The target is ureidoglycolate hydrolase from Alphaproteobacteria.

Target sequence: MQRFKAVPLTAEAFAPYGEVLAHKGEVKQQPVPGAFDRTDDAPVPSLSLLRIDTANALPVVIDRLERHPFSAQSFIPTEGGRCLLIVCDTAADGSPDIASTKAFITEKREGITYKRNVWHRSVTALEAPSQFASVMAQTGDGRDNIFFDLAAPIEIVAG

Starting minibinder sequence: MSNHKPSKEERRLQRELRRLQFQLAVAQMDYSIADGADEDKLVEEINRLARAVRKVMRQIEAVR

The two are predicted to dock like this:
Amino acid sequence: MQRFKAVPLTAEAFAPYGEVLAHKGEVKQQPVPGAFDRTDDAPVPSLSLLRIDTANALPVVIDRLERHPFSAQSFIPTEGGRCLLIVCDTAADGSPDIASTKAFITEKREGITYKRNVWHRSVTALEAPSQFASVMAQTGDGRDNIFFDLAAPIEIVAG
Amino acid sequence: MSNHKPSKEERRLQRELRRLQFQLAVAQMDYSIADGADEDKLVEEINRLARAVRKVMRQIEAVR
Repeated sequence: MQRFKAVPLTAEAFAPYGEVLAHKGEVKQQPVPGAFDRTDDAPVPSLSLLRIDTANALPVVIDRLERHPFSAQSFIPTEGGRCLLIVCDTAADGSPDIASTKAFITEKREGITYKRNVWHRSVTALEAPSQFASVMAQTGDGRDNIFFDLAAPIEIVAG
Repeated sequence: MSNHKPSKEERRLQRELRRLQFQLAVAQMDYSIADGADEDKLVEEINRLARAVRKVMRQIEAVR
């Protein structure tokens, strides 16, 4: 079973996968135009409120990833929000490149935006209760999620 | 630009479509925070609901 260490989230390390939603303090309003990246196949704007009442603890074992082909996806904490983010690169055949897996802990309870098509894990809260606003445009026909079941599980361990 | 006037059957199918789309959206939201065995059941439910939505969409096109 491959093992990966979780490290504190940084904008630099996360940049291939998306944006860390942390105001830089240089202007009053800081736009995040990538948060609304979508294709014409996802015409339905959506904002959802999520509540998680149970915390995970490292190590975690995962056996599934997902991607959203038609829209970026944001998670913005509204309570708690320390969580584990798991991402990987896309292989030439479109599947997850498991060896490239990176795991991040949102130690400052940062929000994030995943770029469209990034292989990632669903929200893995490390404290409870945690609540998020989630933003993603939707297709309306169920094509929003592409799942990939890993042939072998992977383990994320504390750093 | 649409001057389409749906039949009684199309209106019935549109109501069914909205019902299924609501169920699908709920399952998708539940998946985004699921773990373990609940996760597997939610993936199965999402896939089932997506197939049902697409079937009703095809039925609507067939009666237009």

All structures and outcomes here are computational: a prediction, not an assay, decides each result.

## Round 1: positions 31, 39 and 43

The binder changes Y to R at position 31, E to L at position 39 and V to K at position 43. Y31 and V43 rest against the target's R64 and F147, with Y31 also reaching E66. E39 lies near the target's like-charged D63 and forms salt bridges with R64 and R121.

With these mutations, the binder is predicted to grip the target far worse, and no reliable bound structure emerges. Removing an acid and adding two positive charges near the target's arginines may cause repulsion, though no single mutation can be blamed.

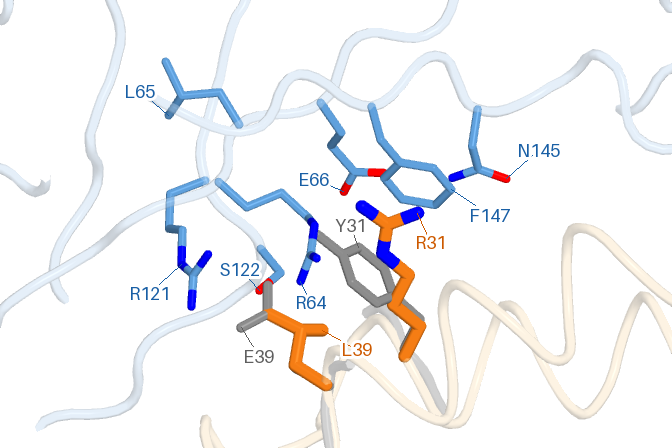
Y31R and E39L, overlaid on the baseline's pose near target R64, E66, R121 and F147, with old side chains gray, new ones orange and target residues blue. The close-ups each come from a single predicted structure, whose polar contacts are dashed; the text counts only contacts that most of the models share.

## Round 2: position 33

The mutation is I to W at position 33, where the first helix meets the target's hydrophobic L50 and I52.

Predicted binding goes down. W33 touches the same pair, but the binder's Q28 loses its hydrogen bond to target D144. The bulky ring may shift the helix without finding new partners.

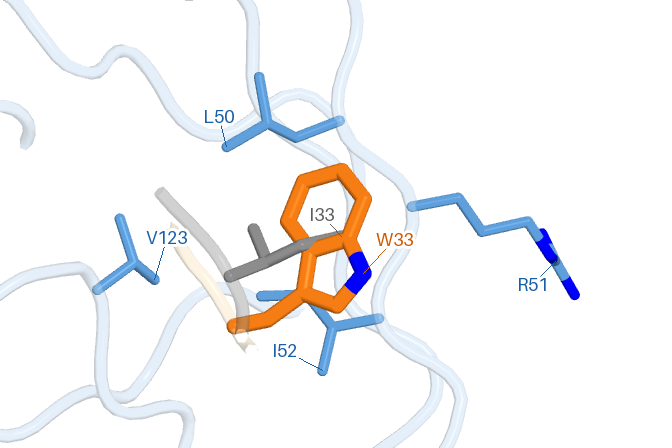
I33W beside target L50, I52 and V123.

## Round 3: position 40

In the second helix, the binder changes D to F at position 40. D40 forms a salt bridge with the target's R64.

The mutation hurts predicted binding. F40 only grazes R64, which probably cannot make up for the lost charge pair.

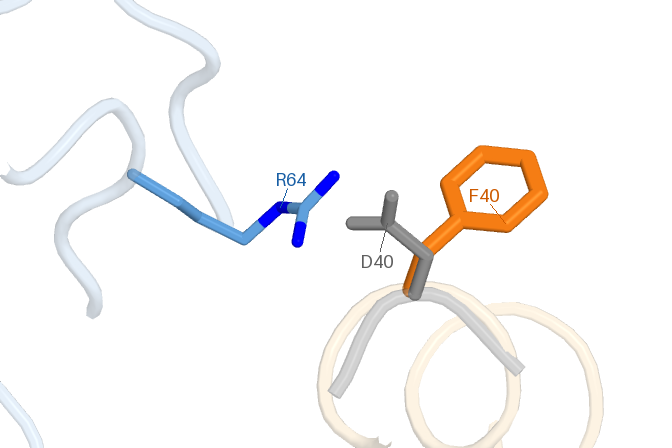
D40F beside target R64.

## Round 4: position 3

This round changes N to K at position 3, a loop residue with no lasting hold on the target.

The mutation renders the binder neither more nor less potent in the prediction. K3 also stays clear of the target, so its charge likely has nothing to act on.

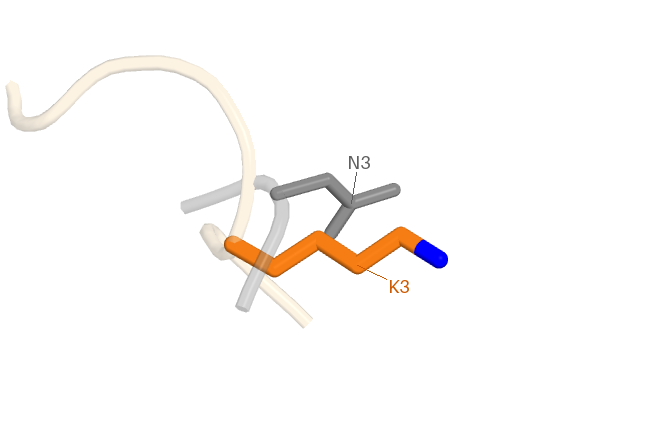
N3K, with no target residue close enough to draw.

## Round 5: position 25

The mutation is A to S at position 25, in the first helix. A25 makes no consistent contact with the target.

Predicted binding after this change is improved. S25 hydrogen-bonds to the target's Q138. Nearby, binder Q28 settles against target D144, binder S32 meets target F75, and the backbone of binder A34 hydrogen-bonds to target S122, although binder A50 leaves target G142. The small hydroxyl seems to add a polar anchor without crowding. This design becomes the baseline.

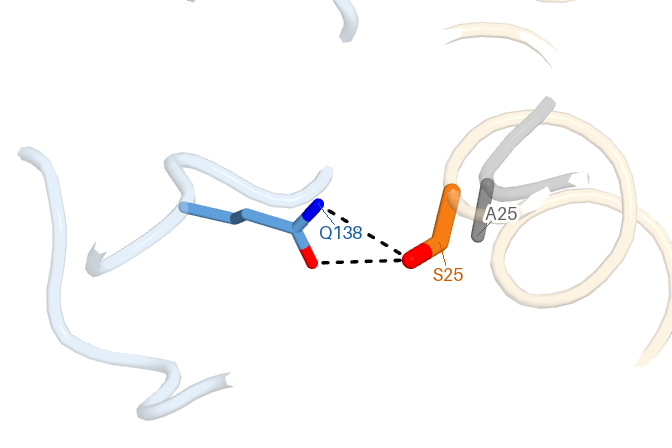
A25S beside target Q138.

## Round 6: position 32

The binder changes S to H at position 32. S32 sits against the target's F75 and shares a backbone-to-backbone hydrogen bond with V123.

Affinity is expected to decrease. H32 trades those contacts for packing on target L50 and a hydrogen bond to S122, while binder S25 and Q28 lose their bonds to target Q138 and D144. The larger side chain may prevent the close approach that backbone pairing needs.

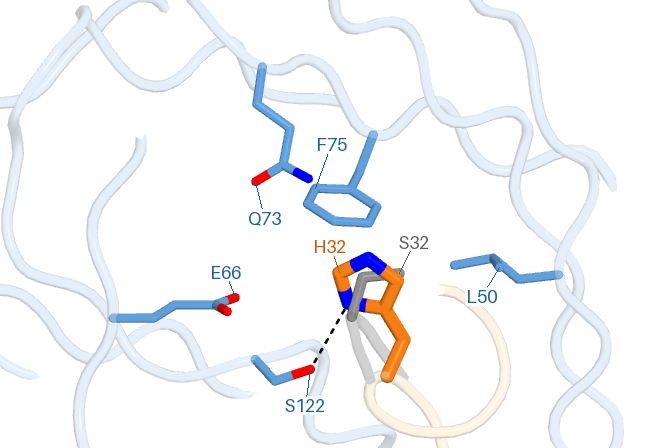
S32H among target L50, Q73, F75 and S122.

## Round 7: position 23

The mutation is Q to R at position 23. Q23 belongs to the first helix but has no regular partner on the target.

With R23, the binder is predicted to grip about the same. Arginine finds no partner either, suggesting that this position lies outside the interface.

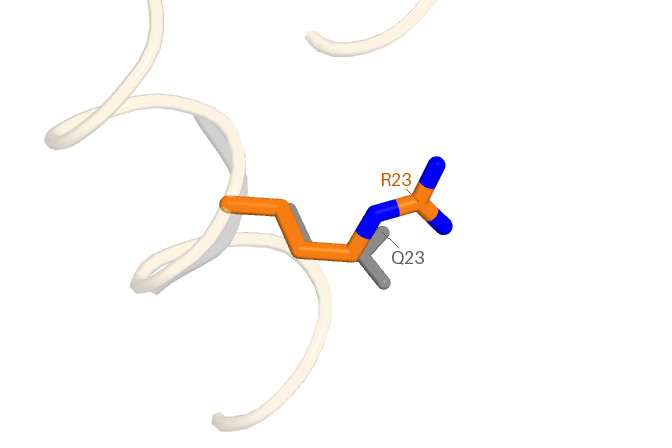
Q23R, with no target residue within drawing range.

## Round 8: positions 25, 43 and 57

The binder changes S to A at position 25, V to A at position 43 and M to Q at position 57. On the target, S25 hydrogen-bonds to Q138, V43 covers R64 and F147, and M57 leans on D141.

Predicted binding goes down sharply. A25 cannot make the hydrogen bond, A43 keeps only F147, and Q57 hardly reaches D141. Undoing round 5 probably explains part of the drop, and thinner packing may add to it, but the shares are unknown.

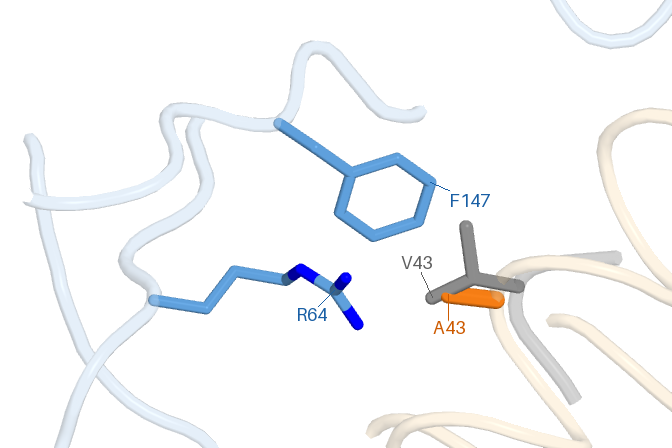
V43A beside target R64 and F147.

## Round 9: position 21

This round changes Q to N at position 21. Q21, in the first helix, hydrogen-bonds to the backbone of the target's G140.

The mutation badly hurts modelled binding. N21 touches G140 but no longer bonds to it. Asparagine offers the same amide on a chain one carbon shorter, so reach may matter here.

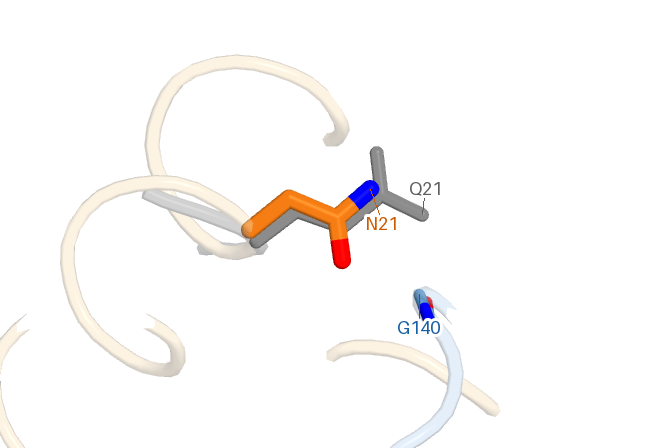
Q21N beside target G140.

## Round 10: position 28

The mutation is Q to K at position 28. Q28 lies against the target's D144 and hydrogen-bonds to both D144 and N145.

Lysine renders the binder less potent in the prediction. K28 gains a salt bridge with target D144 and a hydrogen bond to Q138, but merely touches N145. The binder also loses the contacts of S25, Y31 and S32 with target Q138, E66 and F75, respectively. A new charge pair apparently cannot repay the disturbance to its neighbours.

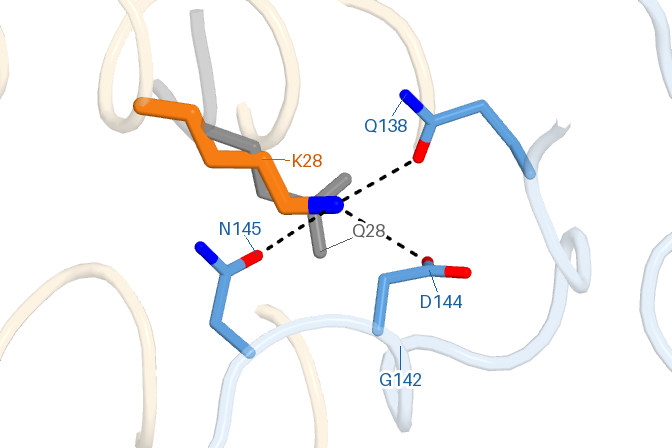
Q28K among target Q138, D144 and N145.

## Round 11: position 21

The binder changes Q to H at position 21, replacing the amide that bonds to the backbone of target G140.

Predicted binding after this change is greatly reduced. H21 keeps that hydrogen bond and also packs against G140, while binder S32 and A34 lose their contacts with target F75 and S122. The contacts do not fully explain so large a drop. Together with round 9, it suggests that glutamine's length and flexibility matter beyond the bond itself.

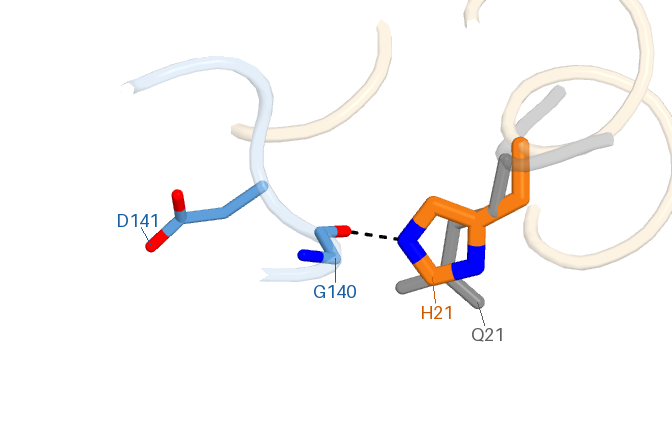
Q21H beside target G140 and D141.

## Round 12: position 54

The mutation is R to K at position 54, in the second helix. R54 hydrogen-bonds to the backbone of the target's D141.

Affinity is expected to stay put. K54 has no persistent target contact, while binder L24 gains one with target G142. The arginine's bond appears dispensable.

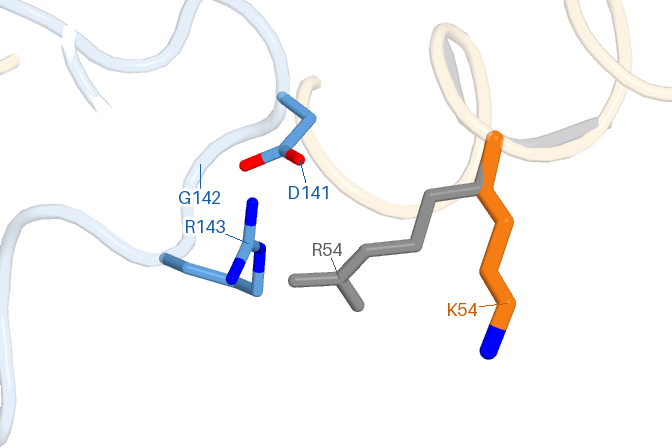
R54K near target D141, G142 and R143.

## Round 13: positions 21, 24 and 31

The binder changes Q to E at position 21, L to M at position 24 and Y to I at position 31. On the target, Q21 bonds to G140, L24 brushes D141 and G142, and Y31 lies across R64, E66 and F147.

With these mutations, the predicted grip is far worse, and the binder has no dependable placement. E21 loses the amide's hydrogen-bond donor and brings an acid near target D141, while I31 gives up a broad ring. Either could contribute, and M24's effect cannot be separated.

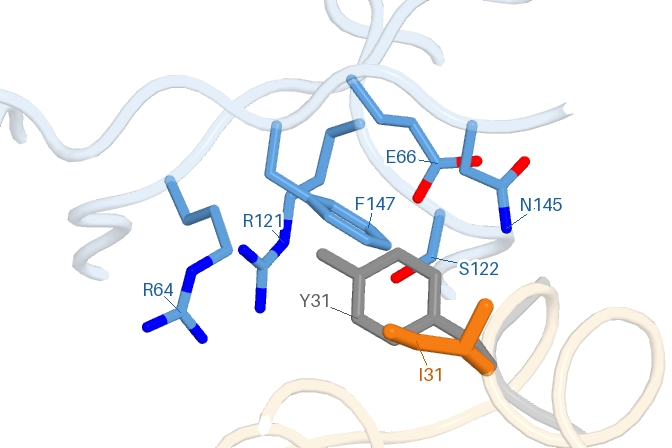
Y31I, overlaid on the baseline's pose near target R64, E66 and F147.

## Round 14: positions 29, 50 and 53

The mutations are M to F at position 29, A to G at position 50 and V to A at position 53. On the target, M29 touches the strand residue S48, A50 skims D141 and G142, and V53 rests on D141.

Predicted binding goes up. F29 spreads over target S46, S48 and S134, while G50 and A53 make only glancing contact with the loop around D141. Binder Q21 and L24 now pack on target G140, and L24 on G142 too. The ring may cover the strands better, and the smaller residues may let the loop nestle closer, but none is tested alone. All three enter the baseline.

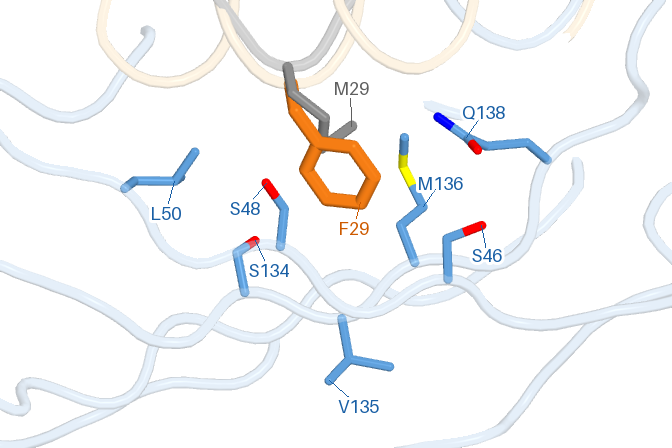
M29F against target S46, S48 and S134.

## Round 15: position 29

The binder changes F to Y at position 29, where the ring covers the target's S46, S48 and S134.

The mutation neither helps nor hurts predicted binding. Y29 keeps those contacts, reaches target L50, and hydrogen-bonds to S46 and the backbones of S46 and S134. Binder L24 loses its packing on target G140. The new bonds may only repay the cost of taking a hydroxyl out of water. The baseline keeps F29.

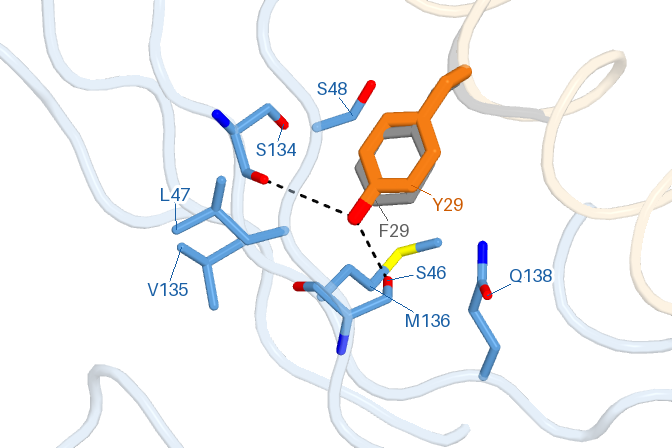
F29Y beside target S46, S48 and S134.

## Round 16: positions 32, 39 and 50

The binder changes S to R at position 32, E to R at position 39 and G to D at position 50. On the target, S32 meets F75 and the V123 backbone, E39 pairs with R64 and R121, and G50 lies at the edge of D141 and G142.

These mutations render the binder far less potent in the prediction, leaving no trustworthy model of the complex. Crowding by R32, and repulsion of R39 by the target's arginines or of D50 by target D141, are all plausible but untested separately.

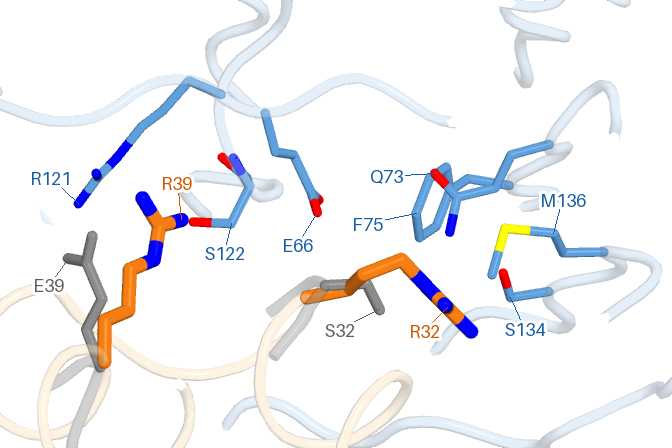
S32R and E39R, overlaid on the baseline's pose near target F75, R121 and S122.

## What this target wants

The best design comes from round 14 and carries A25S, M29F, A50G and V53A. Its interface is confidently modelled, and it is predicted to bind far better than the start.

Final sequence: MSNHKPSKEERRLQRELRRLQFQLSVAQFDYSIADGADEDKLVEEINRLGRAARKVMRQIEAVR

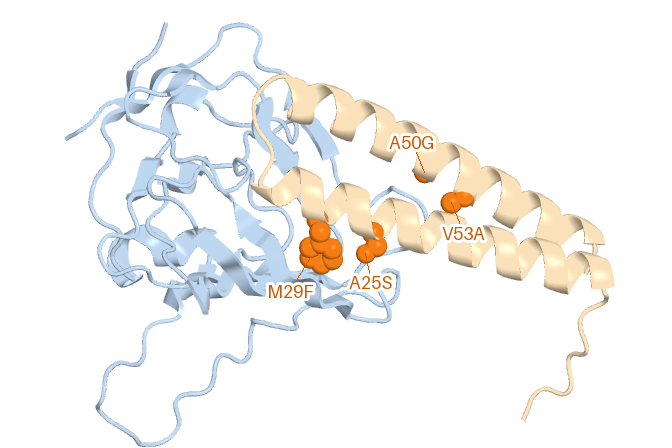
The whole final complex, with the target pale blue, the binder pale orange and side chains that differ from the start as orange spheres.

The predictions favor precisely sized polar residues along the binder's first helix: Q21 for the target's G140 backbone, S25 for Q138, Q28 for D144 and N145, and a small S32 where the backbone pairs with V123. Beside these, they favor a moderately sized hydrophobic residue at binder position 33 for target L50 and I52, and accept F or Y equally at position 29.

In the second helix, they favor the acidic D40 opposite target R64. Keeping binder E39, Y31 and V43 around target R64 and F147, M57 against D141, and small residues at binder positions 50 and 53 also looks sensible, though that evidence comes only from combined mutations. Binder positions 3, 23 and 54 tolerate the positive residues tried.

The predictions argue against replacing binder Q21, adding bulk at positions 32 or 33, putting lysine at position 28 and, less certainly, placing positive charge opposite the target's arginines. An extra hydrogen bond or salt bridge seems most useful when it leaves the neighbouring contacts intact.